Side-chain choices for a nanobody against thioredoxin

The target is a Lachnospiraceae thioredoxin, a member of a family of small redox proteins. The site spans helical surfaces, an adjoining strand and nearby loops. All structures and binding effects described here are inferred by computation, and none has been measured.

Target sequence: MKKRITDADYQEEVLNCPLPVLVEFFASWCPKCAMMEHTLDEIAAGHEDRLHVVQIEIEESPSLASAFDIQTVPTFVLFQNGTPIAAAAGMLSKGTLLEMLSIL

Starting nanobody: QVQLQESGGGLVQAGGSLRLSCAASGNIFNSIQIGWYRQAPGKEREFVAGILRGGYPVYADSVKGRFTISRDNAKNTVYLQMNSLKPEDTAVYYCAVALPEGPSGIRIKTYWGQGTQVTVSS

Here is the predicted structure of the unmutated complex.
């Protein structure tokens, strides 16, 4: 399921998650981020047992946003085995997200 | 190309301490995340401790207050100080460095060390 987290949850929800994790860095003021919500819900529903989907608001978690050098929202980072393995900035189609996930 | 070499593992009695080192042979200044992970026999590898870009430390709940991660940029080395060790800490410990790769850093490559054994006896 899709879950909104902060930097306080990062180690548990992302780094020590037994599943791969798709992270969206977003901002509450971002229309393109709002437009991504349906696509992310579809991705999460289609991968329920195989992928953890989390969202991190960049102003609530500025240390994480800075660490990943977030210059554009939304930005997606894919984690596997507690390490980041891919990132893509900007609004992405479902097809592009699925292609990113295929590297798992 | 980055190569990582862990050292400092060994056998220690419960309650004891060890300091692990991870020396890098290549430039890791641009790392997104540097971390220590561990794997006990028959278990999945788990995150232990990490440093994000900017020096932000992150710890697994199971090691908070007992382990301390640090880095020495001049030596291109990351350390894990492990205190108050328990038999449950017995595992092979790996360091890993995640670096941006390719044009504009869209891809990220994680380099792994070979691992160092830590055995904590009661």
């Amino acid at each position: 399921m899709k879950k909104r987290i902060t930097d306080a949850d990062y180690q548990e929800e992302v780094l020590n998650c037994p599943l791969p994790v798709l992270v969206e860095f977003f901002a509450s003021w971002c229309p393109k981020c709002a437009m991504m919500e349906h696509t992310l819900d579809e991705i999460a529903a289609g991968h329920e047992d195989r992928l953890h989907v989390v969202q991190i608001e960049i102003e609530e978690s500025p240390s994480l946003a800075s660490a990943f050098d977030i210059q554009t929202v939304p930005t997606f980072v894919l984690f596997q085995n507690g390490t980041p393995i891919a990132a893509a900035a900007g609004m992405l189609s479902k097809g592009t997200l699925l292609e990113m996930l295929s590297i798992l | 190309q980055v190569q990582l070499q862990e050292s400092g593992g060994g056998l220690v009695q419960a309650g004891g301490s060890l300091r692990l080192s991870c020396a890098a042979s290549g430039n890791i200044f641009n790392s997104i995340q540097i971390g220590w992970y561990r794997q006990a026999p028959g278990k999945e590898r788990e995150f232990v401790a990490g440093i994000l870009r900017g020096g932000y430390p992150v710890y697994a709940d199971s090691v908070k207050g007992r382990f301390t991660i640090s880095r020495d940029n001049a030596k291109n080395t990351v350390y894990l100080q492990m205190n108050s060790l328990k038999p449950e800490d017995t595992a092979v410990y790996y360091c890993a460095v995640a670096l941006p790769e390719g044009p504009s850093g869209i891809r990220i490559k994680t380099y792994w060390g070979q691992g160092t054994q830590v055995t904590v006896s009661s």

Numbering runs sequentially along each chain and follows no antibody scheme. Residues belong to the binder unless marked as the target's.

In the starting design, our first lead, CDR2 rests against helical target residues Y10, Q11, S63 and A67. CDR3 follows the target strand from T83 to A87, while CDR1 and the framework add contacts that include target F68, G82 and L15.

Variant 1. What happens with Y to A at position 56 and I to F at position 108?

Prediction: Computed binding goes down sharply. A56 touches target A67 but lacks the tyrosine's contact with target S63. F108 gains a backbone hydrogen bond to target I85 and shifts its packing from target P84 toward A87. Either substitution could be responsible.

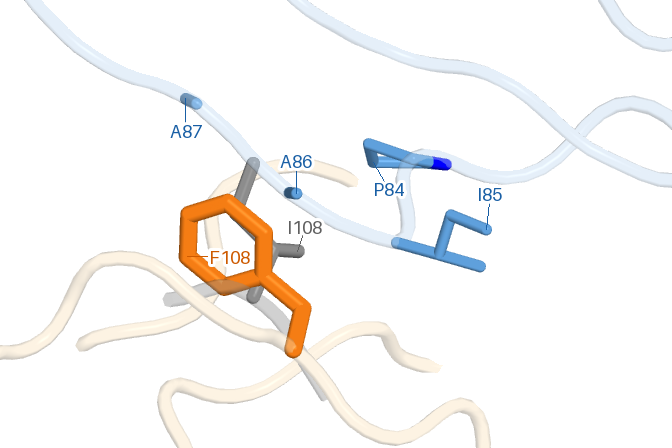
I to F at position 108 near target P84 to A87, with the old side chain gray, the new one orange and target residues blue. These views use one predicted model apiece and draw its polar contacts as dashes; the text counts only contacts that most of the models share.

Variant 2. What about I to L at position 32, Y to D at 56, Y to R at 59 and I to F at 108?

Prediction: This variant comes out far behind. L32 adds target P84 to its contact with target F68, and position 59 still only grazes target Q11. D56 trades target S63 for A67 and F108 again leaves target P84, so the two losses may share a cause.

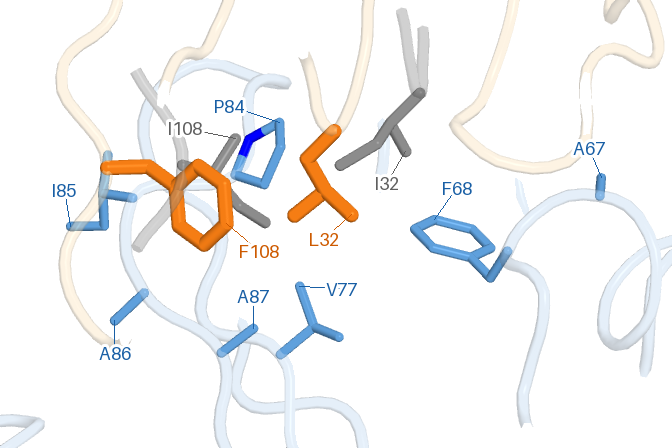
I to F at position 108 and I to L at 32, with target residues including F68, P84 and I85.

Variant 3. How does the design respond to R to D at position 53, Y to F at 56, I to L at 106 and I to P at 108?

Prediction: The set is strongly deleterious. No reliable pose emerges, so new contacts cannot be read. Proline lacks a backbone NH and may sit poorly against the target strand where I108 packs, though that is conjecture.

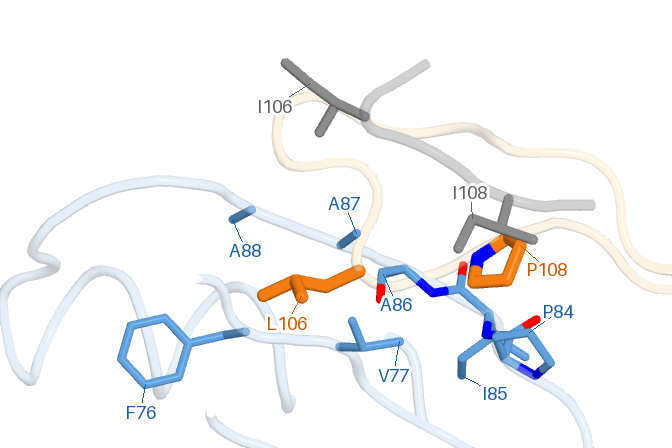
I to P at position 108 and I to L at 106, overlaid on the lead's pose beside target P84 to A88.

Variant 4. What does G to R at position 54 do?

Prediction: Computed binding goes up substantially. Glycine has no stable contact, whereas arginine lies against target S66 and hydrogen bonds to it. Nearby, Y56 gains target L64 and A67. The long polar side chain probably helps anchor CDR2 on this helix. This variant becomes the current lead.

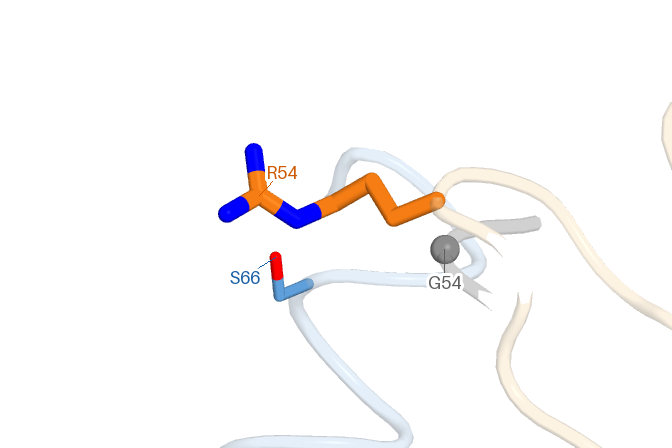
G to R at position 54, with target S66.

Variant 5. What follows from Y to D at position 56 alone?

Prediction: We expect a much weaker binder. Tyrosine covers target S63, L64 and A67, while aspartate reaches only the last. A short, charged group appears to be a poor substitute for a broad ring on this partly nonpolar patch.

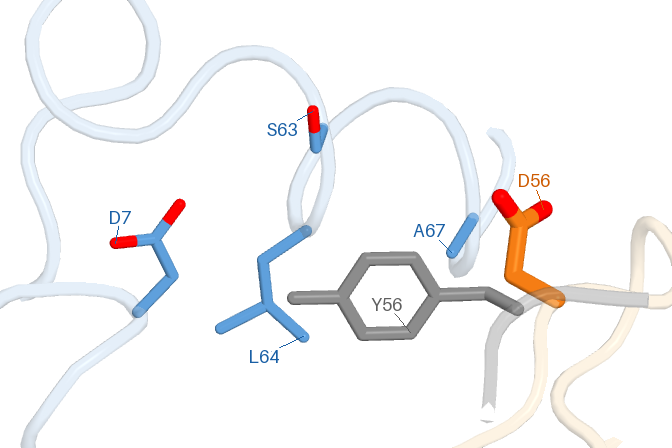
Y to D at position 56, with target D7, S63, L64 and A67.

Variant 6. How does V to I at position 58 fare?

Prediction: It is very harmful. Valine fits against target Y10, Q11 and L15, but with isoleucine the binder cannot be placed with confidence. The extra carbon may crowd the site, although there are no contacts to confirm this.

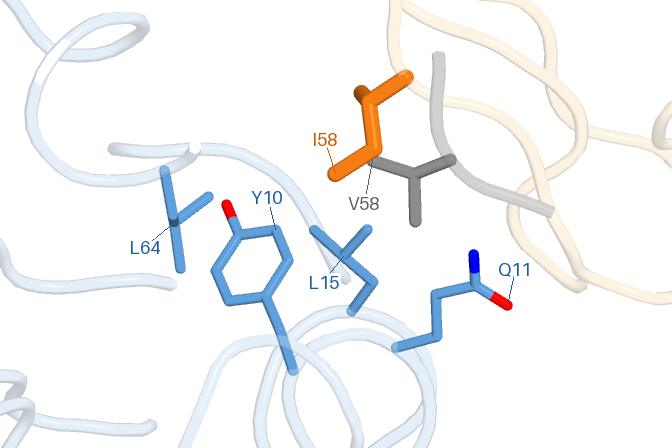
V to I at position 58, with target Y10, Q11, L15 and L64.

Variant 7. What about V to G at position 58 with T to V at position 110?

Prediction: The pair is beneficial. G58 gives up the valine's packing and only brushes target Q11 and L15. V110 stays against target T83 without threonine's hydrogen bond, and Y37 switches its hydrogen bond from the backbone of target G82 to target T83. Less bulk at 58 may let the binder settle, but neither substitution is tested alone. Both enter the current lead.

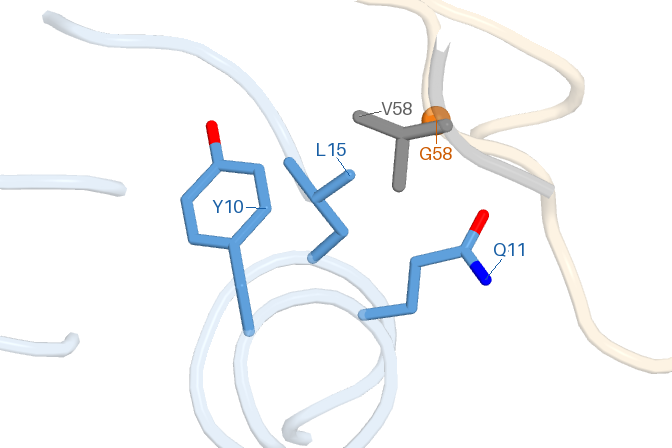
V to G at position 58, with target Y10, Q11 and L15.

Variant 8. What comes of L to V at position 52, G to Y at 58, R to V at 107 and I to Y at 108?

Prediction: Computed binding drops steeply. V52 keeps the leucine's partners, Y58 reaches target Y10, L15 and L64, and V107 meets target I103. However, Y108 leaves target P84, and the salt bridge that R53 makes with target D69 in the current lead disappears. These losses may outweigh the added packing.

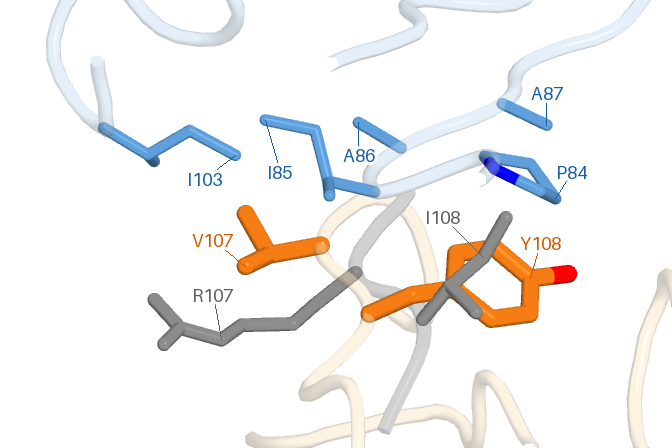
I to Y at position 108 and R to V at 107, with target P84 to A87 and I103.

Variant 9. What is the effect of R to G at position 54 and G to N at position 58?

Prediction: The variant falls far behind. In the current lead, R54 hydrogen bonds to the backbone of target S66, touches target A67 and pairs with target D69. Glycine loses all of this, while N58 settles against target L15. The result fits variant 4, though N58 may contribute.

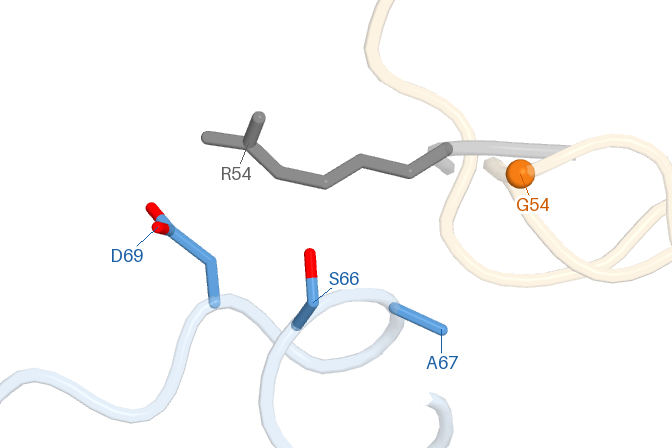
R to G at position 54, with target S66, A67 and D69.

Variant 10. How about Q to L at position 33, G to I at 58, G to D at 105 and I to V at 108?

Prediction: A much weaker binder is expected. Its pose is too uncertain to interpret. Leucine cannot make Q33's side-chain hydrogen bond to the backbone of target G82, and I58 is already suspect from variant 6.

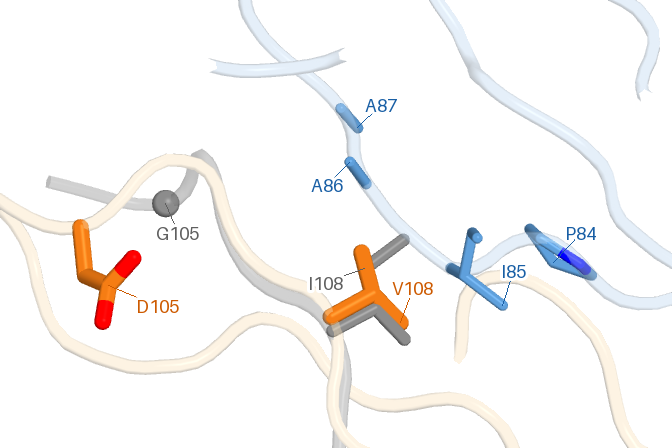
I to V at position 108 and G to D at 105, with target P84 to A87.

Variant 11. What happens with R to F at position 54, Y to L at 56, Y to L at 59 and R to Q at 107?

Prediction: Together they are highly deleterious. F54 lies against target A67 and D69 but cannot form arginine's salt bridge. L56 keeps target L64 and A67 while losing target Y10 and S63. Contacts at 59 and 107 are unchanged, which points toward the lost charge and the lost tyrosine ring at 56.

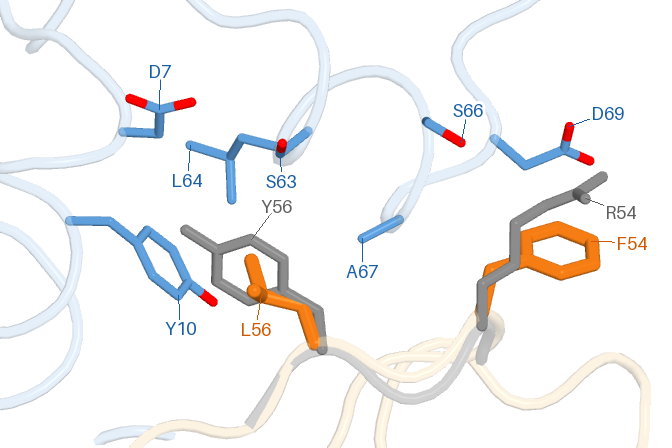
Y to L at position 56 and R to F at 54, with target residues including Y10, S63, S66 and D69.

Variant 12. What do L to I at position 52, R to K at 53, R to A at 54 and R to K at 107 do?

Prediction: Computed binding goes down. I52 adds target Y10, K53 preserves the salt bridge to target D69, and K107 stays peripheral. A54 retains only target A67, making the loss of R54's polar contacts the likeliest cause.

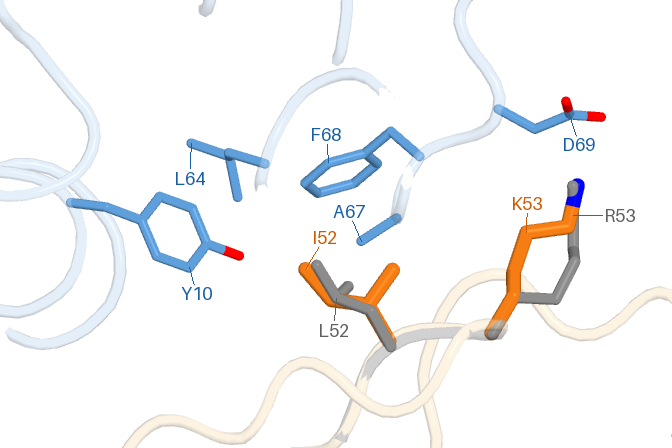
L to I at position 52 and R to K at 53, with target Y10, L64, A67, F68 and D69.

Variant 13. What results from G to L at position 58, I to V at 106, I to V at 108 and V to F at 110?

Prediction: The combination is severely harmful. The binder docks differently, with L58 near target T96, E99 and M100 and F110 moving from target T83 to A87, A88 and A89. V106 abandons the backbone pairing with target A87 for target Y10 and L15. The original arrangement may not accommodate the larger residues at 58 and 110.

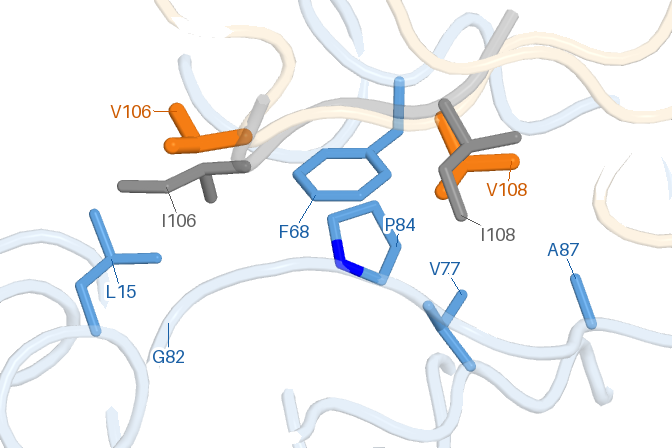
I to V at positions 106 and 108, with the old binder overlaid on the new pose near target L15, F68, P84 and A87.

Variant 14. How do G to P at position 58 and I to R at position 106 fare?

Prediction: They come out behind. P58 presses on target Y10 and L15, and Y37 returns from target T83 to G82, undoing the switch in variant 7. R106 keeps the backbone bond to target A87 but exchanges target M100 for A88. The two effects cannot be separated.

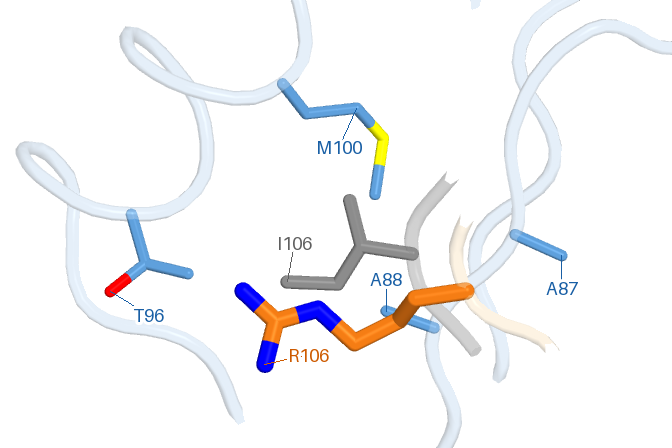
I to R at position 106, with target A87, A88, T96 and M100.

Variant 15. What about F to S at position 29, R to K at 53, G to D at 55 and I to H at 106?

Prediction: We expect a stronger binder. K53 keeps the salt bridge to target D69 and adds packing and a backbone hydrogen bond with target A67. H106 loses target M100 but still pairs with the backbone of target A87. Positions 29 and 55 make no lasting contact before or after. A closer fit at 53 is plausible but unproven as the cause. All four substitutions pass into the current lead.

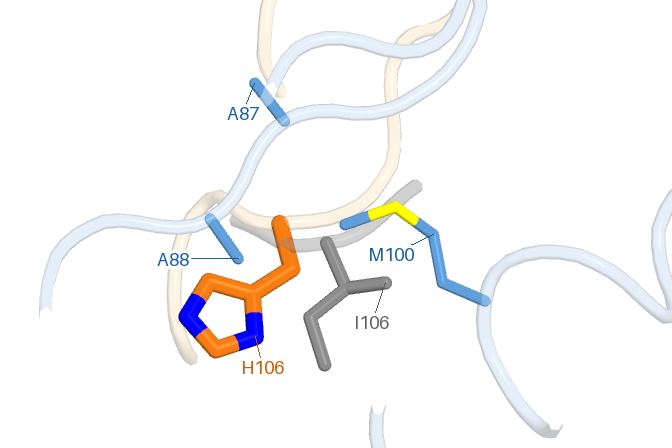
I to H at position 106, with target A87, A88 and M100.

Variant 16. What follows from L to V at position 52 and K to P at position 53?

Prediction: Computed binding goes down by a wide margin. V52 still meets target A67 and F68, but P53 loses both the backbone bond to target A67 and the salt bridge to target D69. I32 also slips off target F68. Proline has neither a backbone NH nor a charge, which may explain much of the loss.

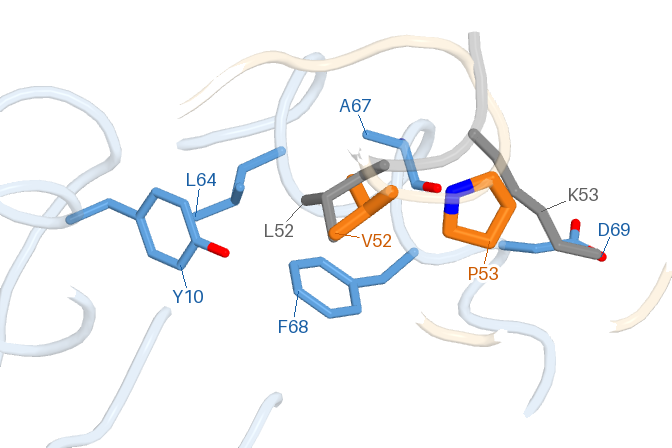
L to V at position 52 and K to P at 53, with target Y10, L64, A67, F68 and D69.

Variant 15 is the best design overall, far ahead of the start in the prediction and with a confidently modelled interface. It carries S29, K53, R54, D55, G58, H106 and V110.

Final nanobody: QVQLQESGGGLVQAGGSLRLSCAASGNISNSIQIGWYRQAPGKEREFVAGILKRDYPGYADSVKGRFTISRDNAKNTVYLQMNSLKPEDTAVYYCAVALPEGPSGHRIKVYWGQGTQVTVSS

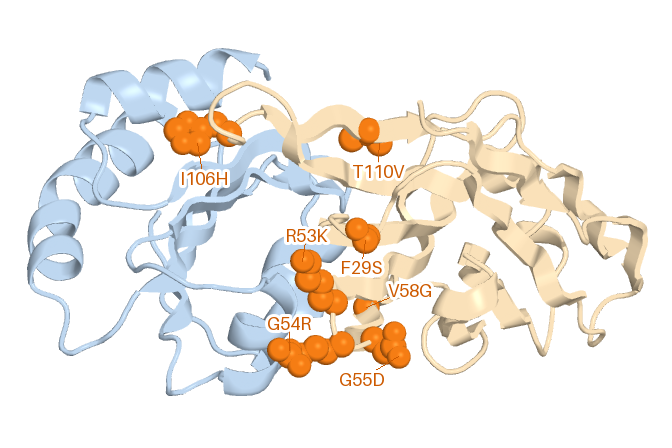
The final complex, with the target pale blue, the binder pale orange and side chains that differ from the start as orange spheres.

Around target S63 to D69, the predictions favor a CDR2 that combines positive charge with aromatic packing. Single substitutions support arginine at 54, reaching target S66, and tyrosine at 56, spread across the helix. Combined substitutions suggest keeping a basic residue at 53 for target D69 and glycine at 58, opposite target Q11 and L15.

Along the target strand, the favored design has isoleucine at 108 over target P84 to A86 and valine at 110 on target T83. Position 106 pairs with target A87 through its backbone, which several side chains allow. Nonpolar I32 and L52 cover target F68, and polar Q33 and Y37 bond to target G82 and T83. The predictions argue most directly against aspartate at 56 and isoleucine at 58. More tentatively, they discourage other side chains at 58, proline at 53, and replacing R54 or I108.